User: The target is a bacterial cysteinyl-tRNA ligase anticodon binding domain-containing protein: MGQVLGLLPADYAELEEKGGGDLDALMQILIDIRNKLRKEKQFALADEIRDRLKQAGIELKDTPQGTEWKLV

The starting design is a 73-residue minibinder: SSMLEQALAALKKLLKITEKYILKERKKKVEEIMKDRSGVSEEDAEKIAKSIRRIMTVVAIVIDFLLRLIRNQ

The two are predicted to dock like this:
């Protein structure tokens, strides 16, 4: 497992207030998967990720600097 | 394959994050009981439940899509 992608968990208070550092790490994984799908032109699957996240109260915003997310 | 290796690494990362979160919540609950015998307020419990539910939902989505990528191999 050579590279650990910044898996230090957020403390309890951080999770309560804005979804925490662990949510940010999970979202980065999912955004990376979505980006890979878009590069491979699998747009229907990439759109499904966005749609399911929105159903869970998470909105994605595609910007020239990358994809951002927020709780809604 | 490279895609399979990436999927396994992501799954292992998710499991580790989930385990750390659960262990941290258990530690915090024990500390609250020992420090304050009034217990956890209903508002605090609701905040914790919402946070757990959201994290577990995102984990489920990641696992689902990783499994789809593996199955399409």
């Amino acid at each position: 497992m050579g590279q650990v992608l910044g898996l230090l968990p957020a403390d309890y208070a951080e999770l309560e207030e804005k979804g925490g550092g662990d949510l940010d790490a999970l979202m980065q994984i999912l955004i990376d998967i979505r980006n890979k799908l878009r590069k491979e032109k699998q747009f229907a699957l990439a759109d499904e990720i966005r749609d399911r996240l929105k159903q869970a109260g998470i909105e994605l915003k595609d910007t020239p600097q990358g994809t951002e997310w927020k709780l809604v | 394959s490279s895609m399979l290796e990436q999927a396994l690494a992501a799954l292992k990362k998710l499991l580790k994050i989930t385990e750390k979160y659960i262990l941290k919540e258990r530690k915090k609950k024990v500390e609250e009981i020992m420090k304050d015998r009034s217990g956890v307020s209903e508002e605090d419990a609701e905040k914790i439940a919402k946070s757990i539910r959201r994290i577990m939902t995102v984990v489920a989505i990641v696992i689902d899509f990783l499994l789809r990528l593996i199955r399409n191999q």

What does the site look like?

Expert: It is mostly helical. Target L23, L26, I29, L30, I33 and I49 form a hydrophobic surface, bordered by charged D22, K36, E48 and R52. The binder covers it with two helices, the second making most of the contacts. All structures and binding effects here are computed predictions, not experimental findings. Each design is compared with its parent, the best design so far.

User: How do A10->W, Y21->F and L69->R change affinity for the target?

Expert: They are predicted to lower it. In the parent, binder L69 rests on target L37, while binder A10 and Y21 only graze the target. The variant has no reliable pose, so it is only a guess that the new charge or tryptophan's bulk fits poorly.

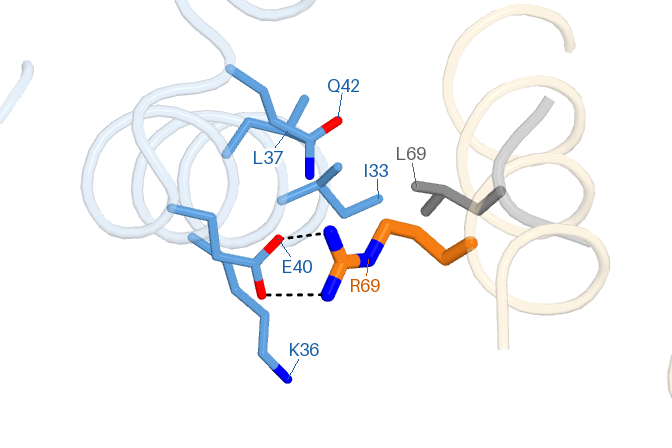
L69->R near target I33, K36 and L37, with the old side chain gray, the new one orange and target residues blue. Each close-up shows one of several predicted models, with close polar atoms joined by dashes; the discussion ignores those that don't recur across predictions.

User: Is it true that K13->R, K28->D and D64->W would leave binding unaffected?

Expert: No, predicted binding drops. In the parent, binder K13 lies against target I29, binder D64 forms a salt bridge with target R52, and binder K28 has no lasting contact. Tryptophan cannot keep that bridge, but without a dependable pose the cause stays open.

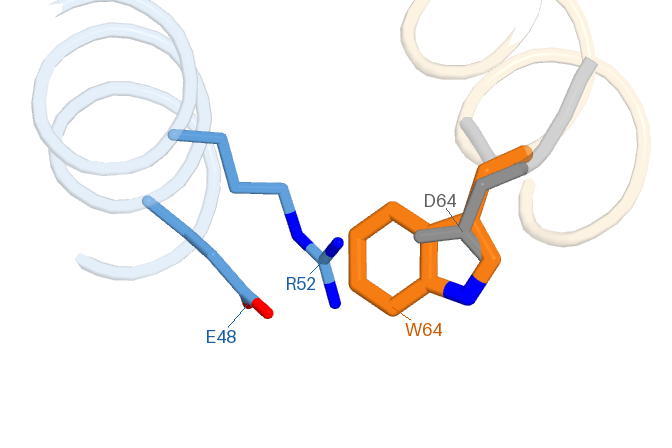
D64->W beside target E48 and R52.

User: How do I17->Y and F65->L alter the interaction?

Expert: The modelled interaction is diminished. Both mutations change well-packed positions: binder I17 meets target D22, A25 and L26, and binder F65 meets target L45, E48, I49 and R52. The variant cannot be placed with confidence, and neither mutation can be blamed alone.

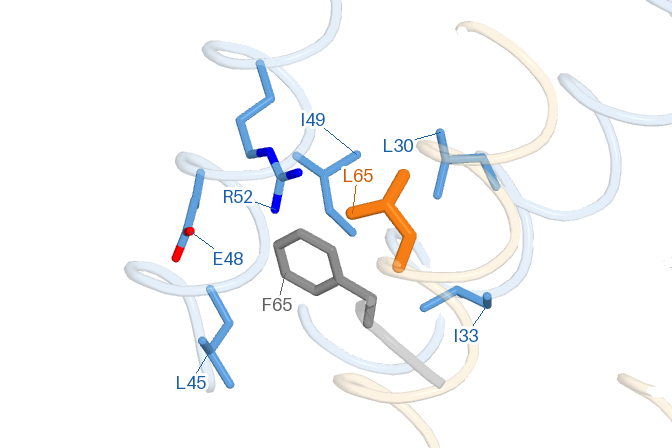
F65->L near target L45, E48, I49 and R52, with the variant overlaid on the parent's pose.

User: With K12->W and I55->F, is binding stronger or weaker?

Expert: Stronger, by prediction, and this becomes the parent. On the binder's second helix, I55 only brushes target L26, whereas F55 packs against target D22, L23 and L26 in a shifted pose. Binder position 12 makes no steady contact either way. The larger ring plausibly fills spare hydrophobic space, though it is not tested alone.

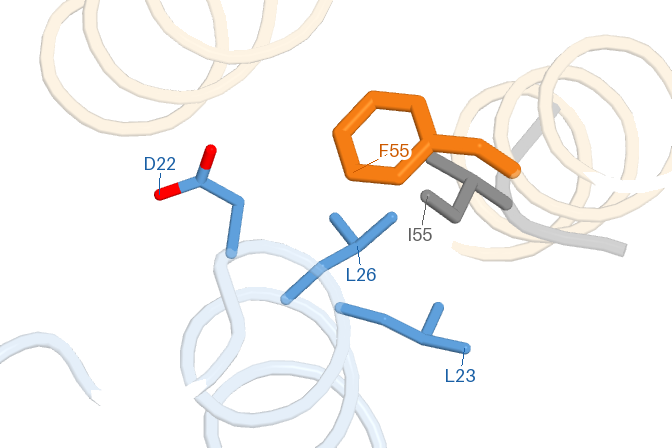
I55->F near target D22, L23 and L26, with the earlier binder overlaid on the variant's pose.

User: Would the binder bind better or worse after A9->V, V59->I and D64->S?

Expert: Worse, the predictions suggest. Binder position 9 stays off the target, and I59 touches target L26 as valine does. Serine loses the salt bridge to target R52, which may outweigh a new contact between binder I17 and target L26.

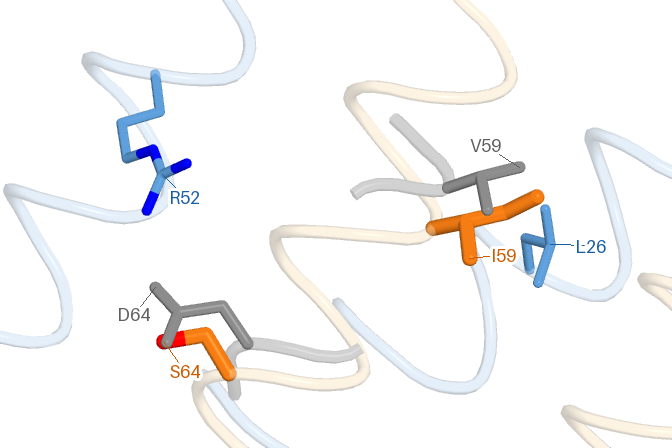
V59->I and D64->S with target L26 and R52.

User: Is this binder improved by L66->A and L69->N?

Expert: It appears not; predicted binding worsens. Both binder leucines cover target I33, and L69 also reaches target L37. Small alanine and polar asparagine keep none of this. The pose moves and binder I61 gains target L53, apparently too little to replace the lost hydrophobic packing.

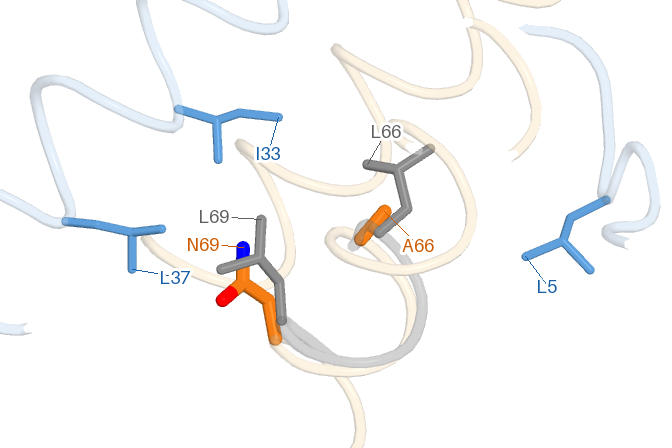
L66->A and L69->N with target L5, I33 and L37.

User: What do M3->L and Y21->H do to affinity?

Expert: Predicted affinity is about unchanged, so the parent stays. Neither binder position holds the target steadily in the parent, and H21 merely skims target D22. The pose shifts and adds contacts, including a salt bridge from binder K24 to target D22, without a clear benefit.

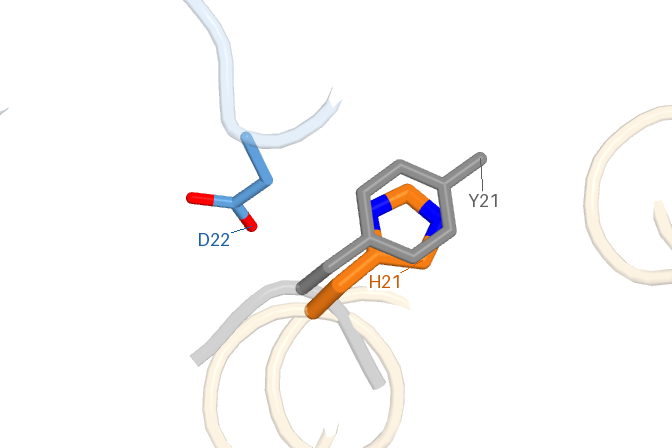
Y21->H beside target D22.

User: Would K24->A and F65->M leave binding unaffected?

Expert: Yes, essentially, in the predictions, and neither is kept. Binder M65 retains target E48 and I49 but gives up L45 and R52, while binder A24 grazes target L15. In the adjusted pose, binder I17 and I61 gain packing, which may compensate. An aromatic ring at 65 seems dispensable.

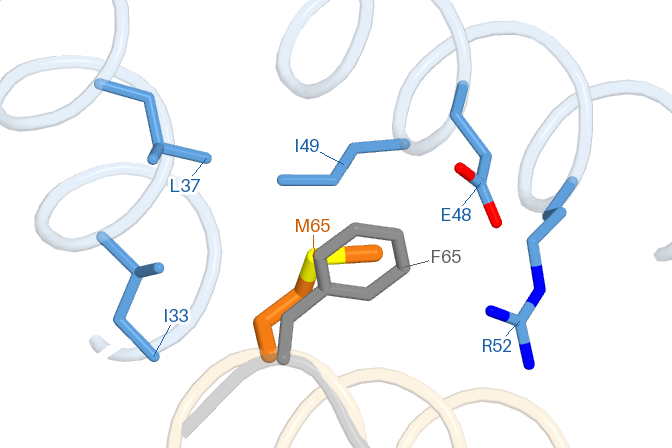
F65->M near target E48, I49 and R52, with the parent overlaid on the variant's pose.

User: State how F55->Y and F65->W alter the interaction.

Expert: It is predicted to weaken. Binder Y55 keeps the same partners as phenylalanine. Binder W65 leaves target E48 and R52 for I33 and L37, and as the pose moves, binder V58 loses target M27 and binder L66 loses target I33. The bulky tryptophan may be displacing its neighbours.

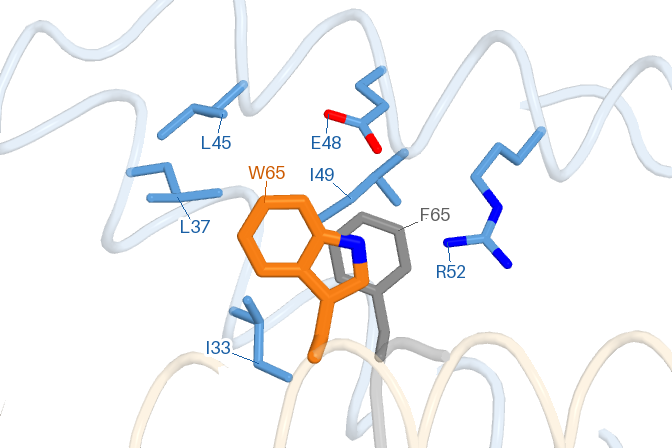
F65->W among target I33, L37, L45 and I49.

User: Pick the word for binding with K16->R and R68->K: stronger or weaker?

Expert: Neither; it is computed to be about equal, and the parent stands. Binder position 16 remains out of contact. K68 loses arginine's salt bridge to target E48 but stays positive and leans on target L45. New contacts from binder K24 and V58 may offset the loss.

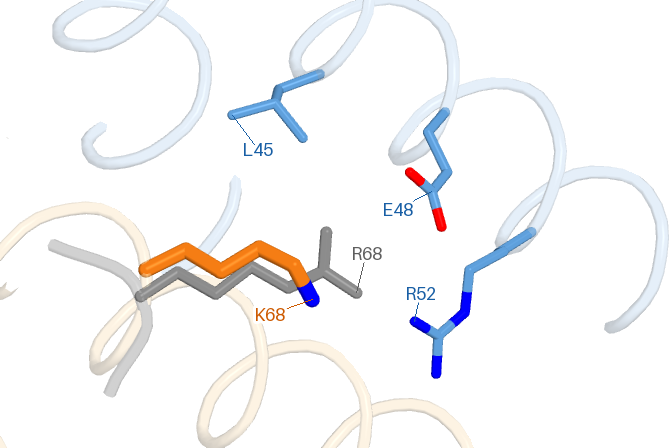
R68->K with target L45, E48 and R52.

User: Would it bind better or worse after K16->L and R54->Y?

Expert: Neither; expected binding is similar, so both are set aside. Binder L16 stays clear of the target, and Y54 keeps target I58 and L71 while adding G57. The altered pose gains contacts through binder M3 and K24 but parts binder F55 from target L23, perhaps an even trade.

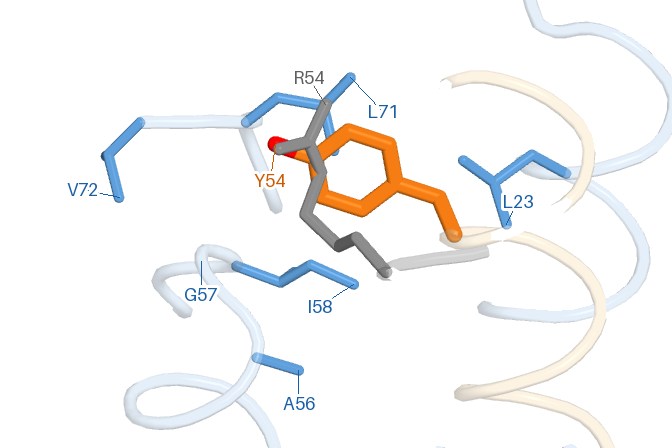
R54->Y near target G57, I58 and L71.

User: Do Q6->E, V58->A and F65->M improve the binder?

Expert: It appears not; predicted binding is far worse, and no trustworthy pose emerges. In the parent, binder V58 sits against target L23 and M27, while binder Q6 has no stable partner. Since M65 is tolerated in an earlier design, shrinking V58 is a reasonable suspect, though the new glutamate or the combination could matter.

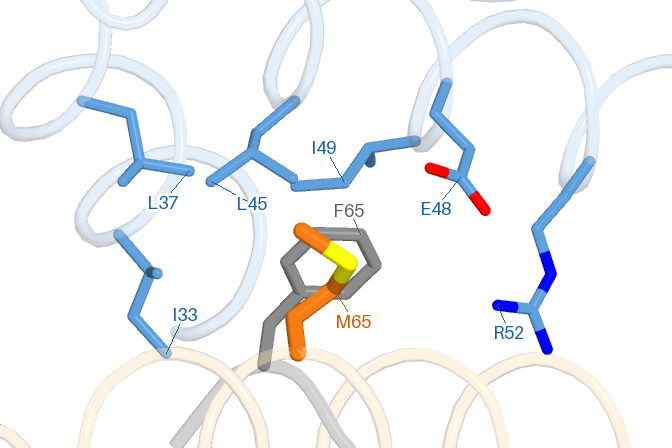
F65->M among target L45, E48, I49 and R52.

User: How do K28->R, V62->A and F65->I change affinity?

Expert: They raise predicted affinity greatly, making this the parent. Binder A62 still touches target L30, binder I65 keeps target L45 and I49 while releasing E48 and R52, and binder R28 brushes target L15.

The pose shifts: binder Q6 now hydrogen-bonds to target K36 and binder I17 reaches target I29, although binder T57, V58 and I61 lose some packing. Smaller side chains on the second helix may let the first settle more snugly, but no mutation earns the credit alone.

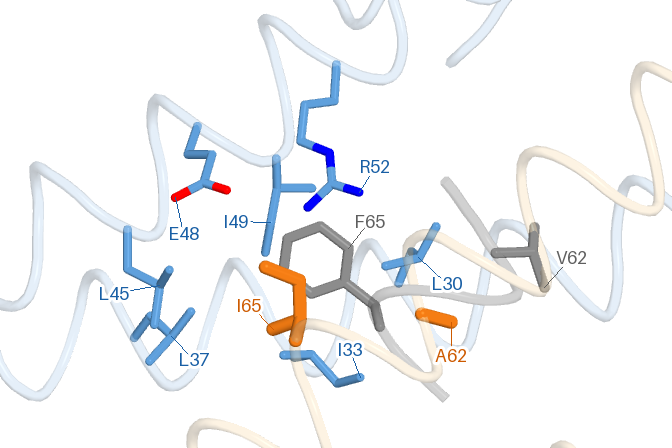
V62->A and F65->I with target L30, L45 and I49.

User: Is it true that E31->D and R68->I would make no difference?

Expert: No, modelled binding falls sharply. Binder position 31 has no steady contact before or after. I68 packs against target L45 but loses the salt bridge to target E48. Lysine also loses that bridge, on an earlier parent, yet is tolerated, so positive charge here may matter more than the particular pairing.

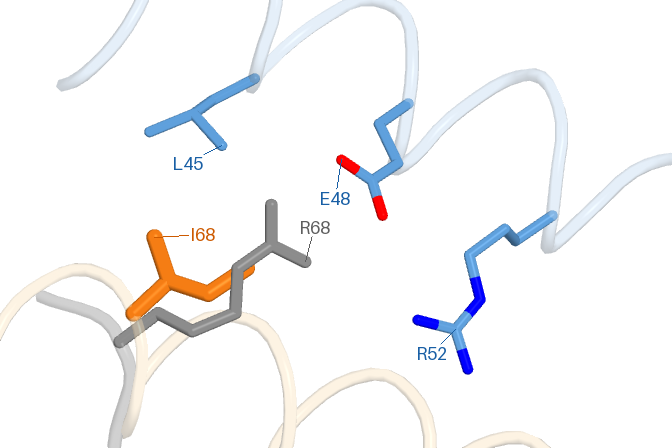
R68->I with target L45, E48 and R52.

User: What happens to the interaction with K13->Y, K24->E and E31->M?

Expert: It is greatly diminished in the predictions. Binder Y13 keeps target I29 and adds target Y12 and L15, while binder M31 remains uninvolved. However, this parent's K24 forms a salt bridge with target D22, which glutamate cannot make, and the changed pose separates binder I17 from target I29. Charge reversal may cost more than the added packing returns.

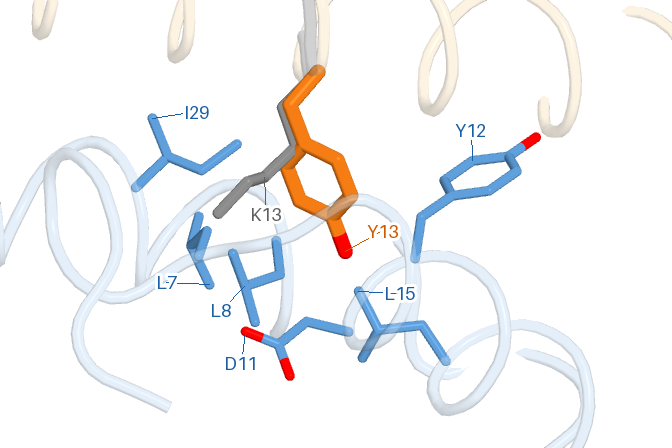
K13->Y near target Y12, L15 and I29, with the parent overlaid on the variant's pose.

User: Is binding stronger or weaker with Q6->A and K24->R?

Expert: Stronger, as predicted, and both are kept. Binder R24 preserves the salt bridge to target D22. Binder A6 still touches target K36 but loses its hydrogen bond; binder S2 now supplies one, and binder M3 settles on target K36 and L37. Alanine may make room for the start of the helix, though arginine could also contribute.

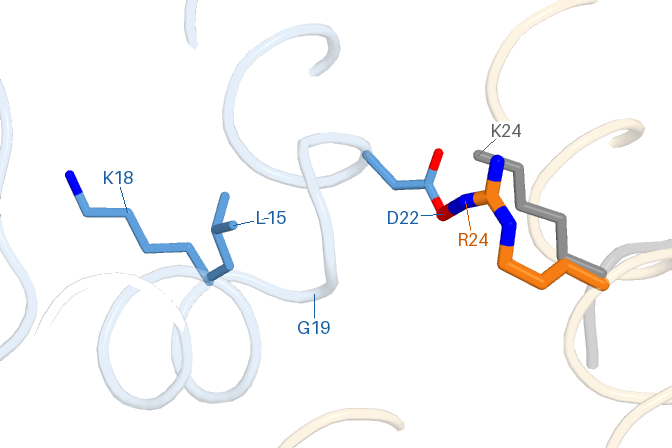
K24->R near target K18, G19 and D22.

User: Which design is best overall?

Expert: That last one, with a confidently modelled interface and far better predicted binding than the start. It carries Q6->A, K12->W, K24->R, K28->R, I55->F, V62->A and F65->I.

Its sequence is: SSMLEAALAALWKLLKITEKYILRERKRKVEEIMKDRSGVSEEDAEKIAKSIRRFMTVVAIAIDILLRLIRNQ

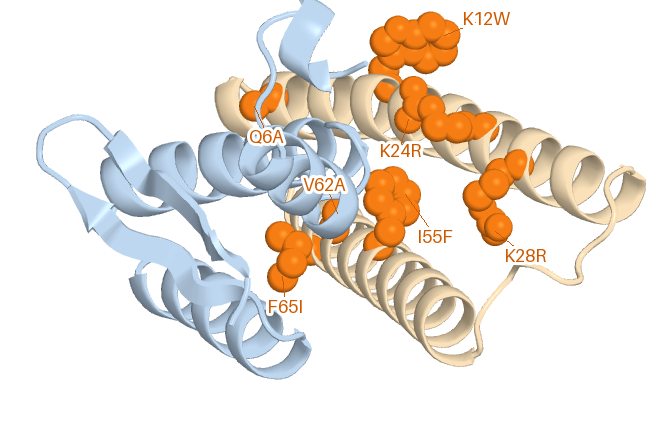
The final complex, with the target pale blue, the binder pale orange and side chains that differ from the start as orange spheres.

User: What does this target want from a binder?

Expert: The predictions favor a hydrophobic face with carefully sized side chains. On the binder's second helix, that means aromatic F55 against target L23 and L26, V58 and V59 beside it, compact A62 and I65 over target L30 and I49, and L66 and L69 on target I33 and L45. The first helix adds I17 against target A25, L26 and I29.

Around the rim, they favor complementary charges: binder R24 for target D22, binder D64 for target R52, and a positive residue at 68 near target E48. Small binder S2 and A6 suit target K36.

They disfavor designs that strip packing from binder positions 58, 66 and 69, put tryptophan at 65, make 24 acidic, or remove the charge at 64 or 68. Because the mutations come in groups, each of these preferences remains an inference.